Substitutions in a nanobody against a Mesomycoplasma Smr/MutS family protein

The target is an Smr/MutS family protein from Mesomycoplasma, or possibly one domain of it: MNNNWDRKYTIDLHGQNSDDAIIKLSNALFSFSNNENLDELEIIVGKGTGVLKIFIRDFLEKEGHFFIETEERDSFIVLKNNLKW

The starting binder is a nanobody (VHH): QVQLVESGGGLVQTGDSLRLSCAASGRTSSLKVMGWFRQAPGKERELVAAIVWSNGSTYYADFAKGRFTISRDNAKNMLYLRMSSLKPEDTAVYYCAAQERAGSANRPERYDYWGQGTQVTVSS

In silico complex, binder last:
């Protein structure tokens, strides 16, 4: 088993447009859900105008993910849950 | 519709422990996430801890890690927050809250149901 640092996967979407961001996010979410050694997926969006942040939040909520929004790192942290129930 | 009622608040001293309870009633089978928030005077409401109702997965704010424990009893529709090593900065009104669909755990506006709050005061 990896140590606690290795149980977190991080992707950085800052500066990307929504189309490119969603492709990268979807791939990351798929990998995250299929890797039992990961507990958290962090998605860095940056401050910017806030457009990307709103878009990613809406996407995560429509998909039913359980997540935290951080101000310190301008990111989302997705946590594992049983979405299929 | 769901009703949430908190209890267990009070005045305690620094270093004490306290357990908050939240009784959920109504259509509780629709709930996906429950959590505890707190709000000190002049501050914004902030997440303390959240729990995924179906599998018990938890999240804790940094200030709560190692001191607070969120737990649930699905059979009794109860949510608990055990607080230990209490400090004056933990003084706040504590709220129980619930989401029907999972989403942002630390955005108060994402929670569909709220209790009335219970005051916790920690003296130095």
């Amino acid at each position: 088993m990896n140590n606690n640092w290795d149980r977190k996967y991080t992707i950085d979407l800052h500066g990307q447009n929504s189309d490119d961001a969603i492709i990268k996010l979807s791939n990351a979410l798929f990998s995250f859900s299929n890797n039992e050694n990961l507990d958290e997926l962090e998605i860095i969006v940056g401050k910017g105008t806030g457009v990307l942040k709103i878009f990613i939040r809406d996407f995560l909520e429509k998909e039913g993910h359980f997540f935290i929004e951080t101000e310190e790192r301008d990111s989302f942290i997705v946590l594992k849950n049983n979405l299929k129930w | 519709q769901v009703q949430l009622v908190e209890s267990g608040g009070g005045l305690v001293q620094t270093g004490d422990s306290l357990r908050l309870s939240c009784a959920a009633s109504g259509r509780t089978s629709s709930l996906k996430v429950m959590g505890w928030f707190r709000q000190a005077p002049g501050k914004e409401r902030e997440l303390v801890a959240a729990i995924v109702w179906s599998n018990g997965s938890t999240y804790y704010a940094d200030f709560a890690k190692g001191r607070f424990t969120i737990s649930r009893d699905n059979a009794k529709n109860m949510l608990y927050l055990r607080m230990s090593s209490l400090k004056p900065e933990d003084t706040a009104v504590y709220y129980c809250a619930a989401q029907e669909r999972a989403g942002s755990a630390n955005r108060p506006e994402r929670y569909d149901y709220w209790g009335q709050g219970t005051q916790v005061t920690v003296s130095s």

The site centers on a target strand running through Phe66, Phe67, Ile68 and Glu69. The nanobody's Val33, Ala50 and Val52 gather around target Phe66, while its Tyr59 lies against Ile68 and Leu79. CDR3 hydrogen-bonds to the strand's backbone, and its Arg107 and Arg110 form salt bridges with target Glu69 and Glu61, respectively.

All structures and binding effects here are computed, not measured. Residues are numbered sequentially along each chain, without an antibody scheme. Each mutant is built on and compared with the parent, the best design up to that point.

The first mutant has leucine in place of Ser54, in CDR2. Set against the parent, it is predicted to bind about the same. Serine has no stable partner on the target, whereas leucine reaches target Trp85, and binder Asn55 picks up target Leu83. A new hydrophobic contact can look attractive without bringing a clear benefit, and Ser54 stays.

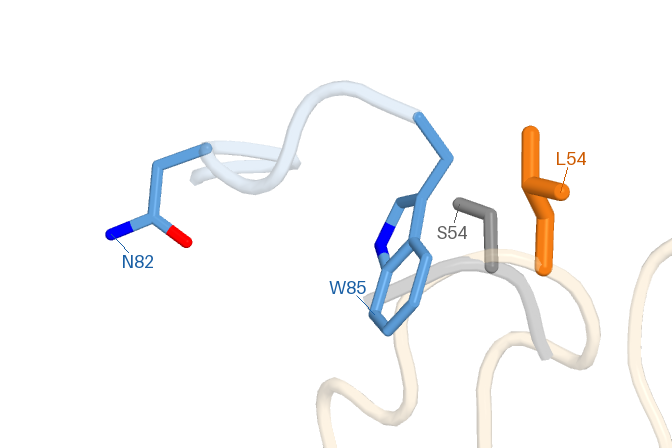
Leucine in place of Ser54, with the old side chain in gray, the new one in orange, and target Asn82 and Trp85 in blue. Throughout, dashed lines are the polar contacts of just the one model drawn; some don't hold up in repeat predictions, and the text doesn't count them.

Next comes asparagine in place of Gly103, in CDR3. Taken on its own, it appears to disfavor binding in the model. The glycine backbone hydrogen-bonds to the backbone of target His65 and Phe67. Asparagine trades those bonds for contact with Glu61, and binder Arg107 stops resting on target Arg57. A new bond from binder Asn55 to the target's Asn81 backbone does not make up the difference. Glycine probably permits a backbone shape that suits this close approach, and it is retained.

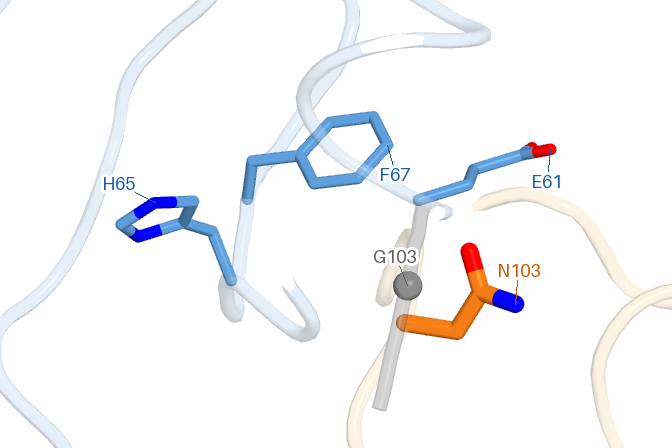
Asparagine in place of Gly103, with target Glu61, His65 and Phe67.

Back in CDR2, the substitution is isoleucine in place of Ser54. The bottom line is that predicted binding is essentially unaffected. Isoleucine meets target Leu83, giving this position a contact that serine lacks. As with leucine, extra hydrophobic surface here seems to count for little, and the parent is unchanged.

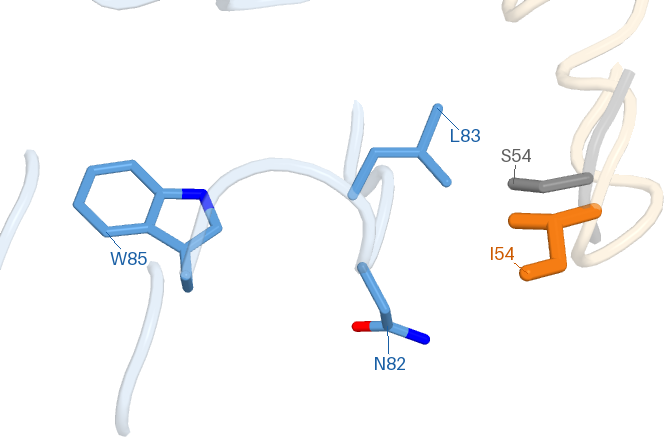
Isoleucine in place of Ser54, with target Asn82, Leu83 and Trp85.

Introduced into CDR1, glutamine in place of Lys32 is a neutral change for computed binding. Lysine makes no lasting contact, and glutamine only grazes target Leu83. Removing a positive charge so loosely connected to the interface apparently matters little, so Lys32 remains.

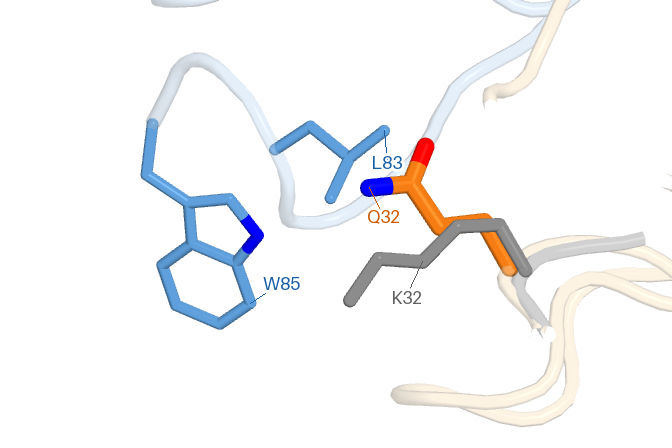
Glutamine in place of Lys32, with target Leu83 and Trp85.

The mutant with tryptophan in place of Ala105, in CDR3, is predicted to bind more weakly than the parent. Alanine sits against target Phe66 and pairs its backbone with that of Phe67. Tryptophan keeps both interactions and extends to Ile68 and Leu79, but binder Ala50 loses touch with Phe66. The bulky ring may disturb the fit of its neighbors, and it is not carried forward.

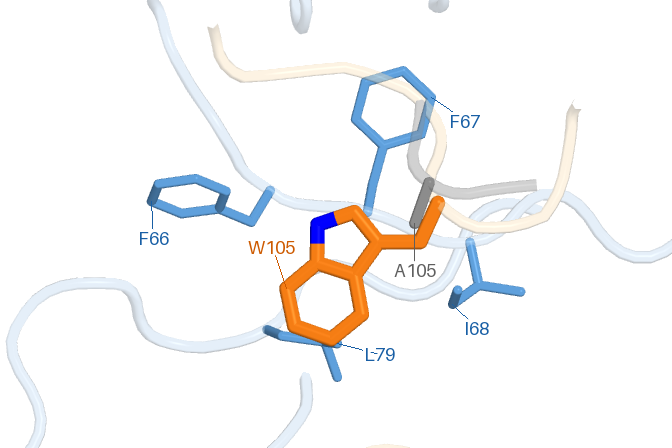
Tryptophan in place of Ala105, with target Phe66, Phe67, Ile68 and Leu79.

Taken on its own, isoleucine in place of Val52, in CDR2, appears binding-neutral in the prediction. Valine touches target Phe66 and Asn81, while isoleucine, although a carbon larger, touches only Phe66. Preserving the nonpolar contact with that ring may be enough to break even. The parent keeps valine.

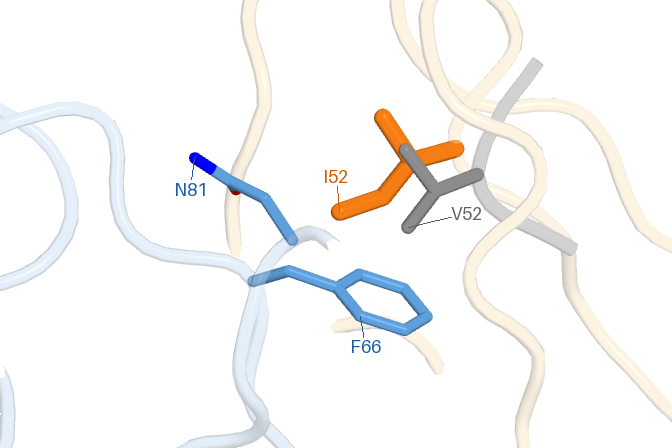
Isoleucine in place of Val52, with target Phe66 and Asn81.

Further along CDR2 comes alanine in place of Ser57. The result is improved predicted binding. Serine only brushes target Lys80, whereas alanine settles against Asn81. The substitution removes just a hydroxyl, a group that is costly to shield from water unless it finds a hydrogen-bond partner, so a plain methyl may sit more comfortably here. This mutant becomes the parent.

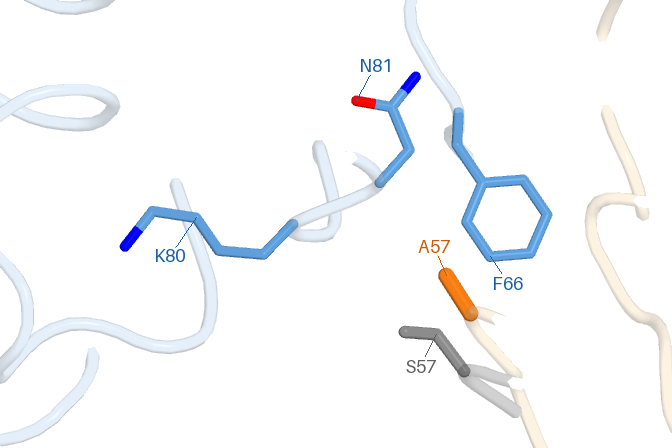
Alanine in place of Ser57, with target Phe66, Lys80 and Asn81.

Introduced into this Ala57 parent, valine in place of Tyr59, in CDR2, is a neutral change for modelled binding. In this parent, tyrosine contacts target Phe66, Ile68 and Leu79, and valine reaches the same residues. Around it, binder Val52 gains target Asn81, Ala102 gains Phe66, and Asn55 hydrogen-bonds to the Lys80 backbone. Meanwhile binder Ala50, Ala57 and Ser104 lose their packing against target Phe66, Asn81 and Glu69, respectively. Gains and losses plausibly cancel, and Tyr59 stays.

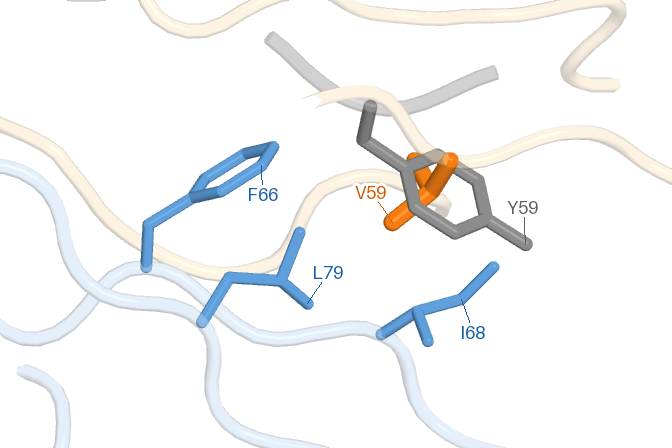
Valine in place of Tyr59, with target Phe66, Ile68 and Leu79.

With glutamate in place of Ala50, in CDR2, the mutant is predicted to bind far more weakly than the parent. Alanine rests on target Phe66, but glutamate merely skims Leu79, and the nanobody shifts on the target. Binder Val52 and Tyr59 also leave Phe66, which now meets binder Lys32, and Ala57 leaves target Asn81. Binder Asp62 ends up near the similarly charged target Glu72. A longer, charged side chain probably cannot be housed in the nonpolar cluster around Phe66, so Ala50 is kept.

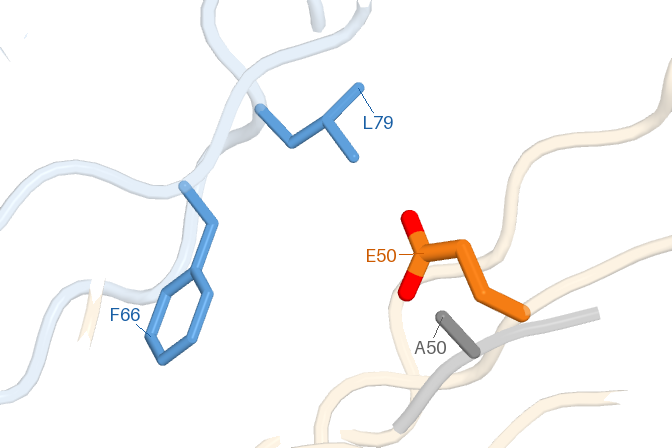
Glutamate in place of Ala50, with target Phe66 and Leu79.

By itself, threonine in place of Tyr59 appears to disfavor computed binding. Threonine still contacts target Phe66, Ile68 and Leu79, and binder Ala50, Ala57 and Ser104 lose the same packing as in the valine mutant. This time the only gain is a salt bridge from binder Arg107 to target Glu61. Threonine resembles valine in shape but has a hydroxyl where valine has a methyl, which may suit this hydrophobic patch less well. The parent stands.

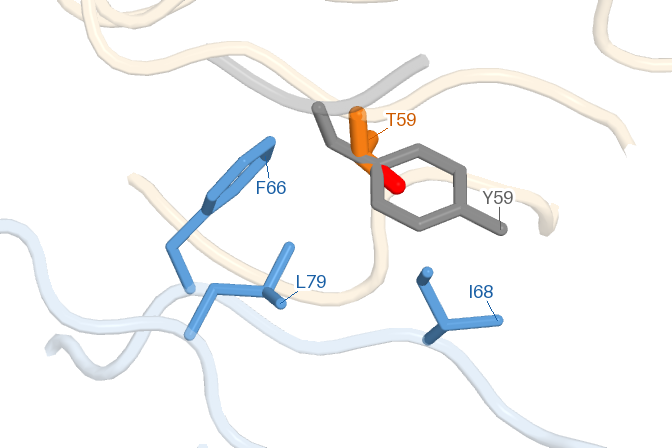
Threonine in place of Tyr59, with target Phe66, Ile68 and Leu79.

For arginine in place of Ser104, in CDR3, the bottom line is much poorer predicted binding. Serine fits against target Phe67 and Glu69 and hydrogen-bonds to the latter. Arginine might seem a natural partner for that glutamate, but the mutant cannot be placed reliably on the target, so its contacts are unknown. Lack of room is a reasonable guess, and serine stays.

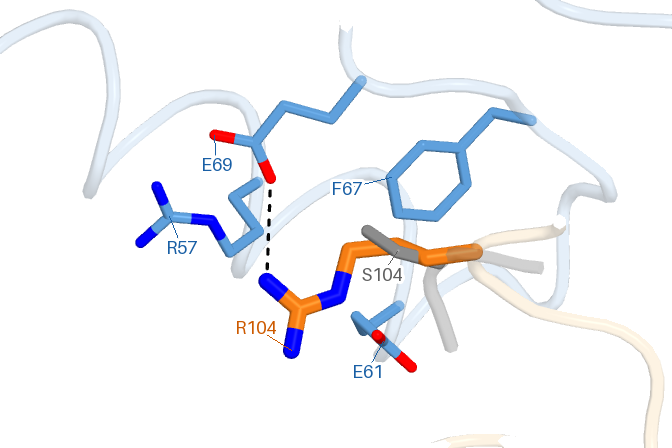
Arginine in place of Ser104, with target Arg57, Glu61, Phe67 and Glu69.

Introduced into CDR2, aspartate in place of Asn55 is expected to be neutral for binding. Asparagine has only glancing contact with target Asn81 and Asn82. Aspartate lies against Asn81 and hydrogen-bonds to it through its own backbone. The closer contact brings no clear advantage, and the substitution is left behind.

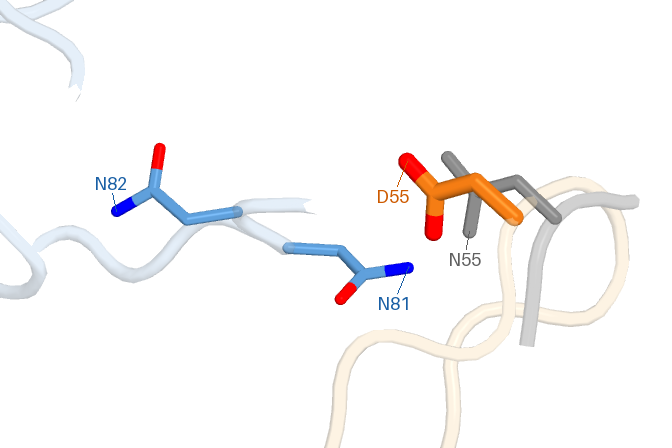
Aspartate in place of Asn55, with target Asn81 and Asn82.

The next mutant carries leucine in place of Tyr59, and versus the parent it is predicted to bind far more weakly. Like tyrosine, leucine touches target Phe66, Ile68 and Leu79, yet the nanobody sits differently on the target. The contacts do not explain why leucine fares so much worse than valine, though its different branching may play a part. Tyrosine is retained.

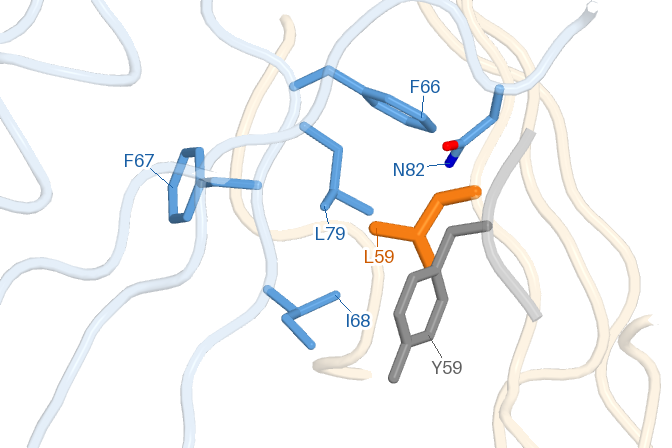
Leucine in place of Tyr59, with target Phe66, Phe67, Ile68, Leu79 and Asn82.

Taken alone, phenylalanine in place of Tyr59 appears to disfavor binding in the model. Only the hydroxyl is removed, and the ring still meets target Phe66, Ile68 and Leu79. That hydroxyl shows no hydrogen bond to the target, and valine manages without it, so the cause of the loss is unclear. The parent again keeps Tyr59.

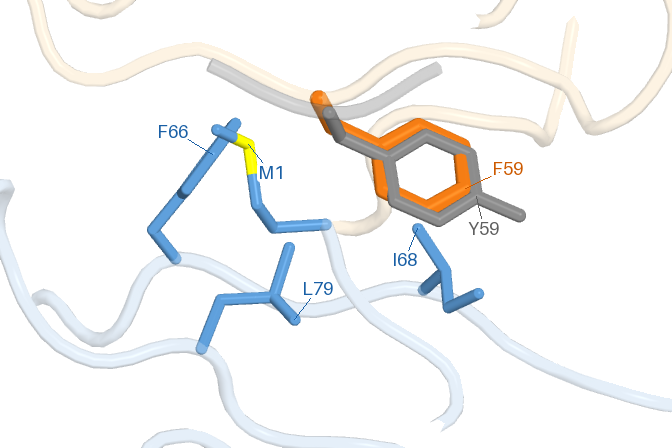
Phenylalanine in place of Tyr59, with target Met1, Phe66, Ile68 and Leu79.

In CDR3 again, the substitution is tryptophan in place of Ser104. The upshot is far poorer computed binding. Where serine has a defined seat against target Phe67 and Glu69, the tryptophan mutant yields no trustworthy arrangement of the complex. Its large, rigid ring probably cannot fit where the loop runs so close to the target strand, and it is not adopted.

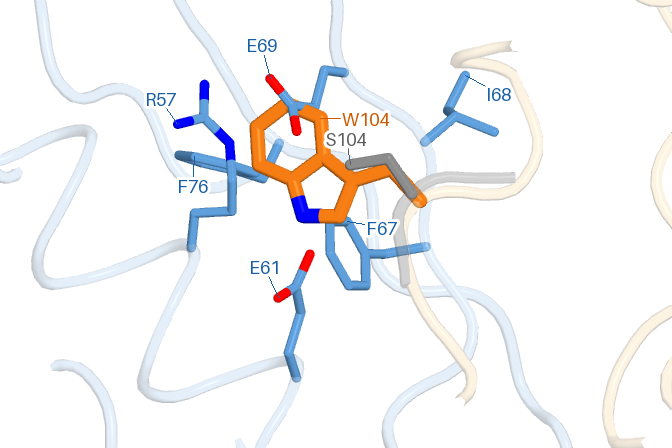
Tryptophan in place of Ser104, overlaid on the parent's pose, with target Arg57, Glu61, Phe67, Ile68, Glu69 and Phe76.

Introduced at the same position, aspartate in place of Ser104 is a large setback for predicted binding. Once more, the binding geometry is too uncertain to read. Aspartate is fairly small, so bulk is unlikely to be the whole story at this position. It would replace serine's hydrogen bond to target Glu69 with a negative charge beside that glutamate. Serine, which stays, seems to offer both a suitable size and a suitable donor.

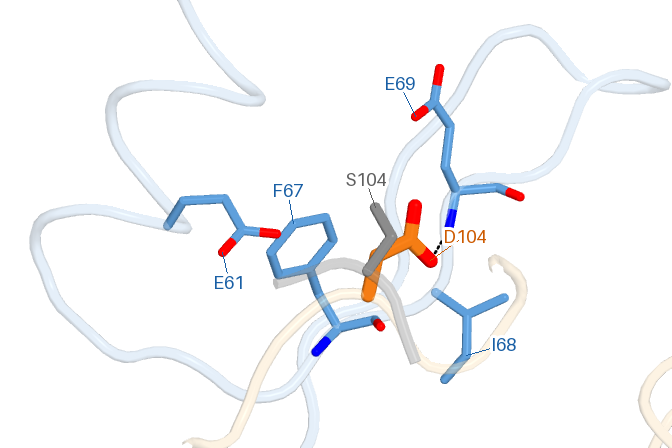
Aspartate in place of Ser104, with target Glu61, Phe67, Ile68 and Glu69.

With alanine in place of Val52, in CDR2, the mutant is predicted to bind more tightly than the parent. Alanine keeps valine's contact with target Phe66, and the gains appear among its neighbors. Binder Ala57 now also lies against target Phe66 and Lys80, and the backbone of binder Asn55 hydrogen-bonds to target Asn81. The smaller side chain may let CDR2 settle closer, something the larger isoleucine would not be expected to allow. This substitution is carried forward.

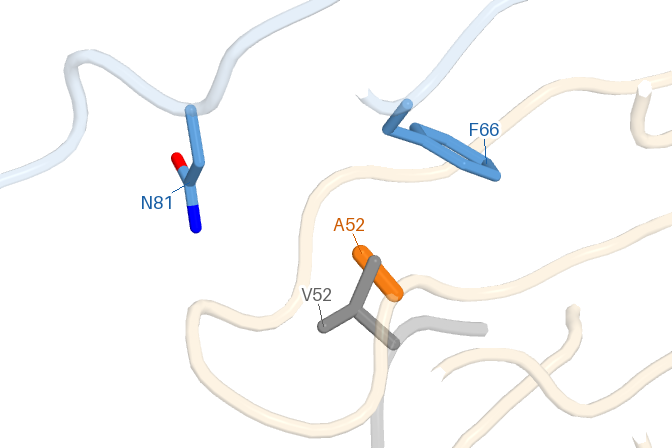
Alanine in place of Val52, with target Phe66 and Asn81.

The best design overall has alanine in place of both Val52 and Ser57. It is predicted to bind far better than the starting nanobody, and its interface is modelled with confidence.

Its sequence is: QVQLVESGGGLVQTGDSLRLSCAASGRTSSLKVMGWFRQAPGKERELVAAIAWSNGATYYADFAKGRFTISRDNAKNMLYLRMSSLKPEDTAVYYCAAQERAGSANRPERYDYWGQGTQVTVSS

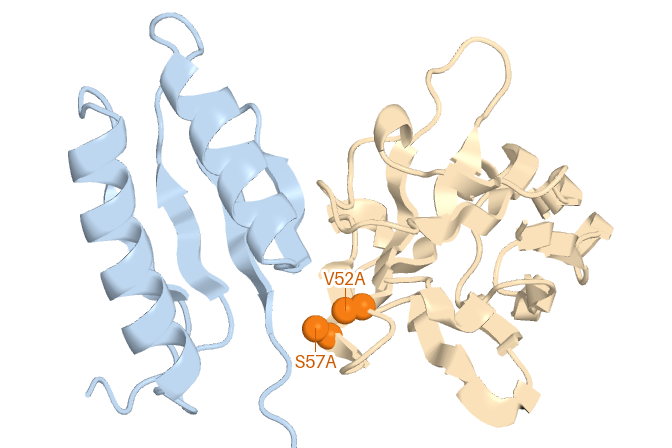
The final complex, with the target in pale blue, the nanobody in pale orange, and the Ala52 and Ala57 side chains as orange spheres.

Against this target, the predictions favor a binder that surrounds Phe66 with small nonpolar side chains, here Val33 and the alanines at 50, 52, 57 and 105. Glutamate at 50 and tryptophan at 105 are disfavored. Over target Ile68 and Leu79, they favor keeping binder Tyr59: valine is about as good, but threonine, phenylalanine and especially leucine fall short.

In CDR3, the favored design hydrogen-bonds to the target strand's backbone through Ala105 and Asn106, and pairs Arg107 and Arg110 with target Glu69 and Glu61, although no mutant tests positions 106, 107 or 110. The predictions prefer glycine to asparagine at 103, and strongly prefer the small hydrogen-bond donor Ser104 to bulky or charged replacements. The substitutions tried at binder positions 32, 54 and 55 make little difference. What the predictions reward is trimming CDR2 side chains near target Phe66 while leaving the fit of CDR3 along the strand intact.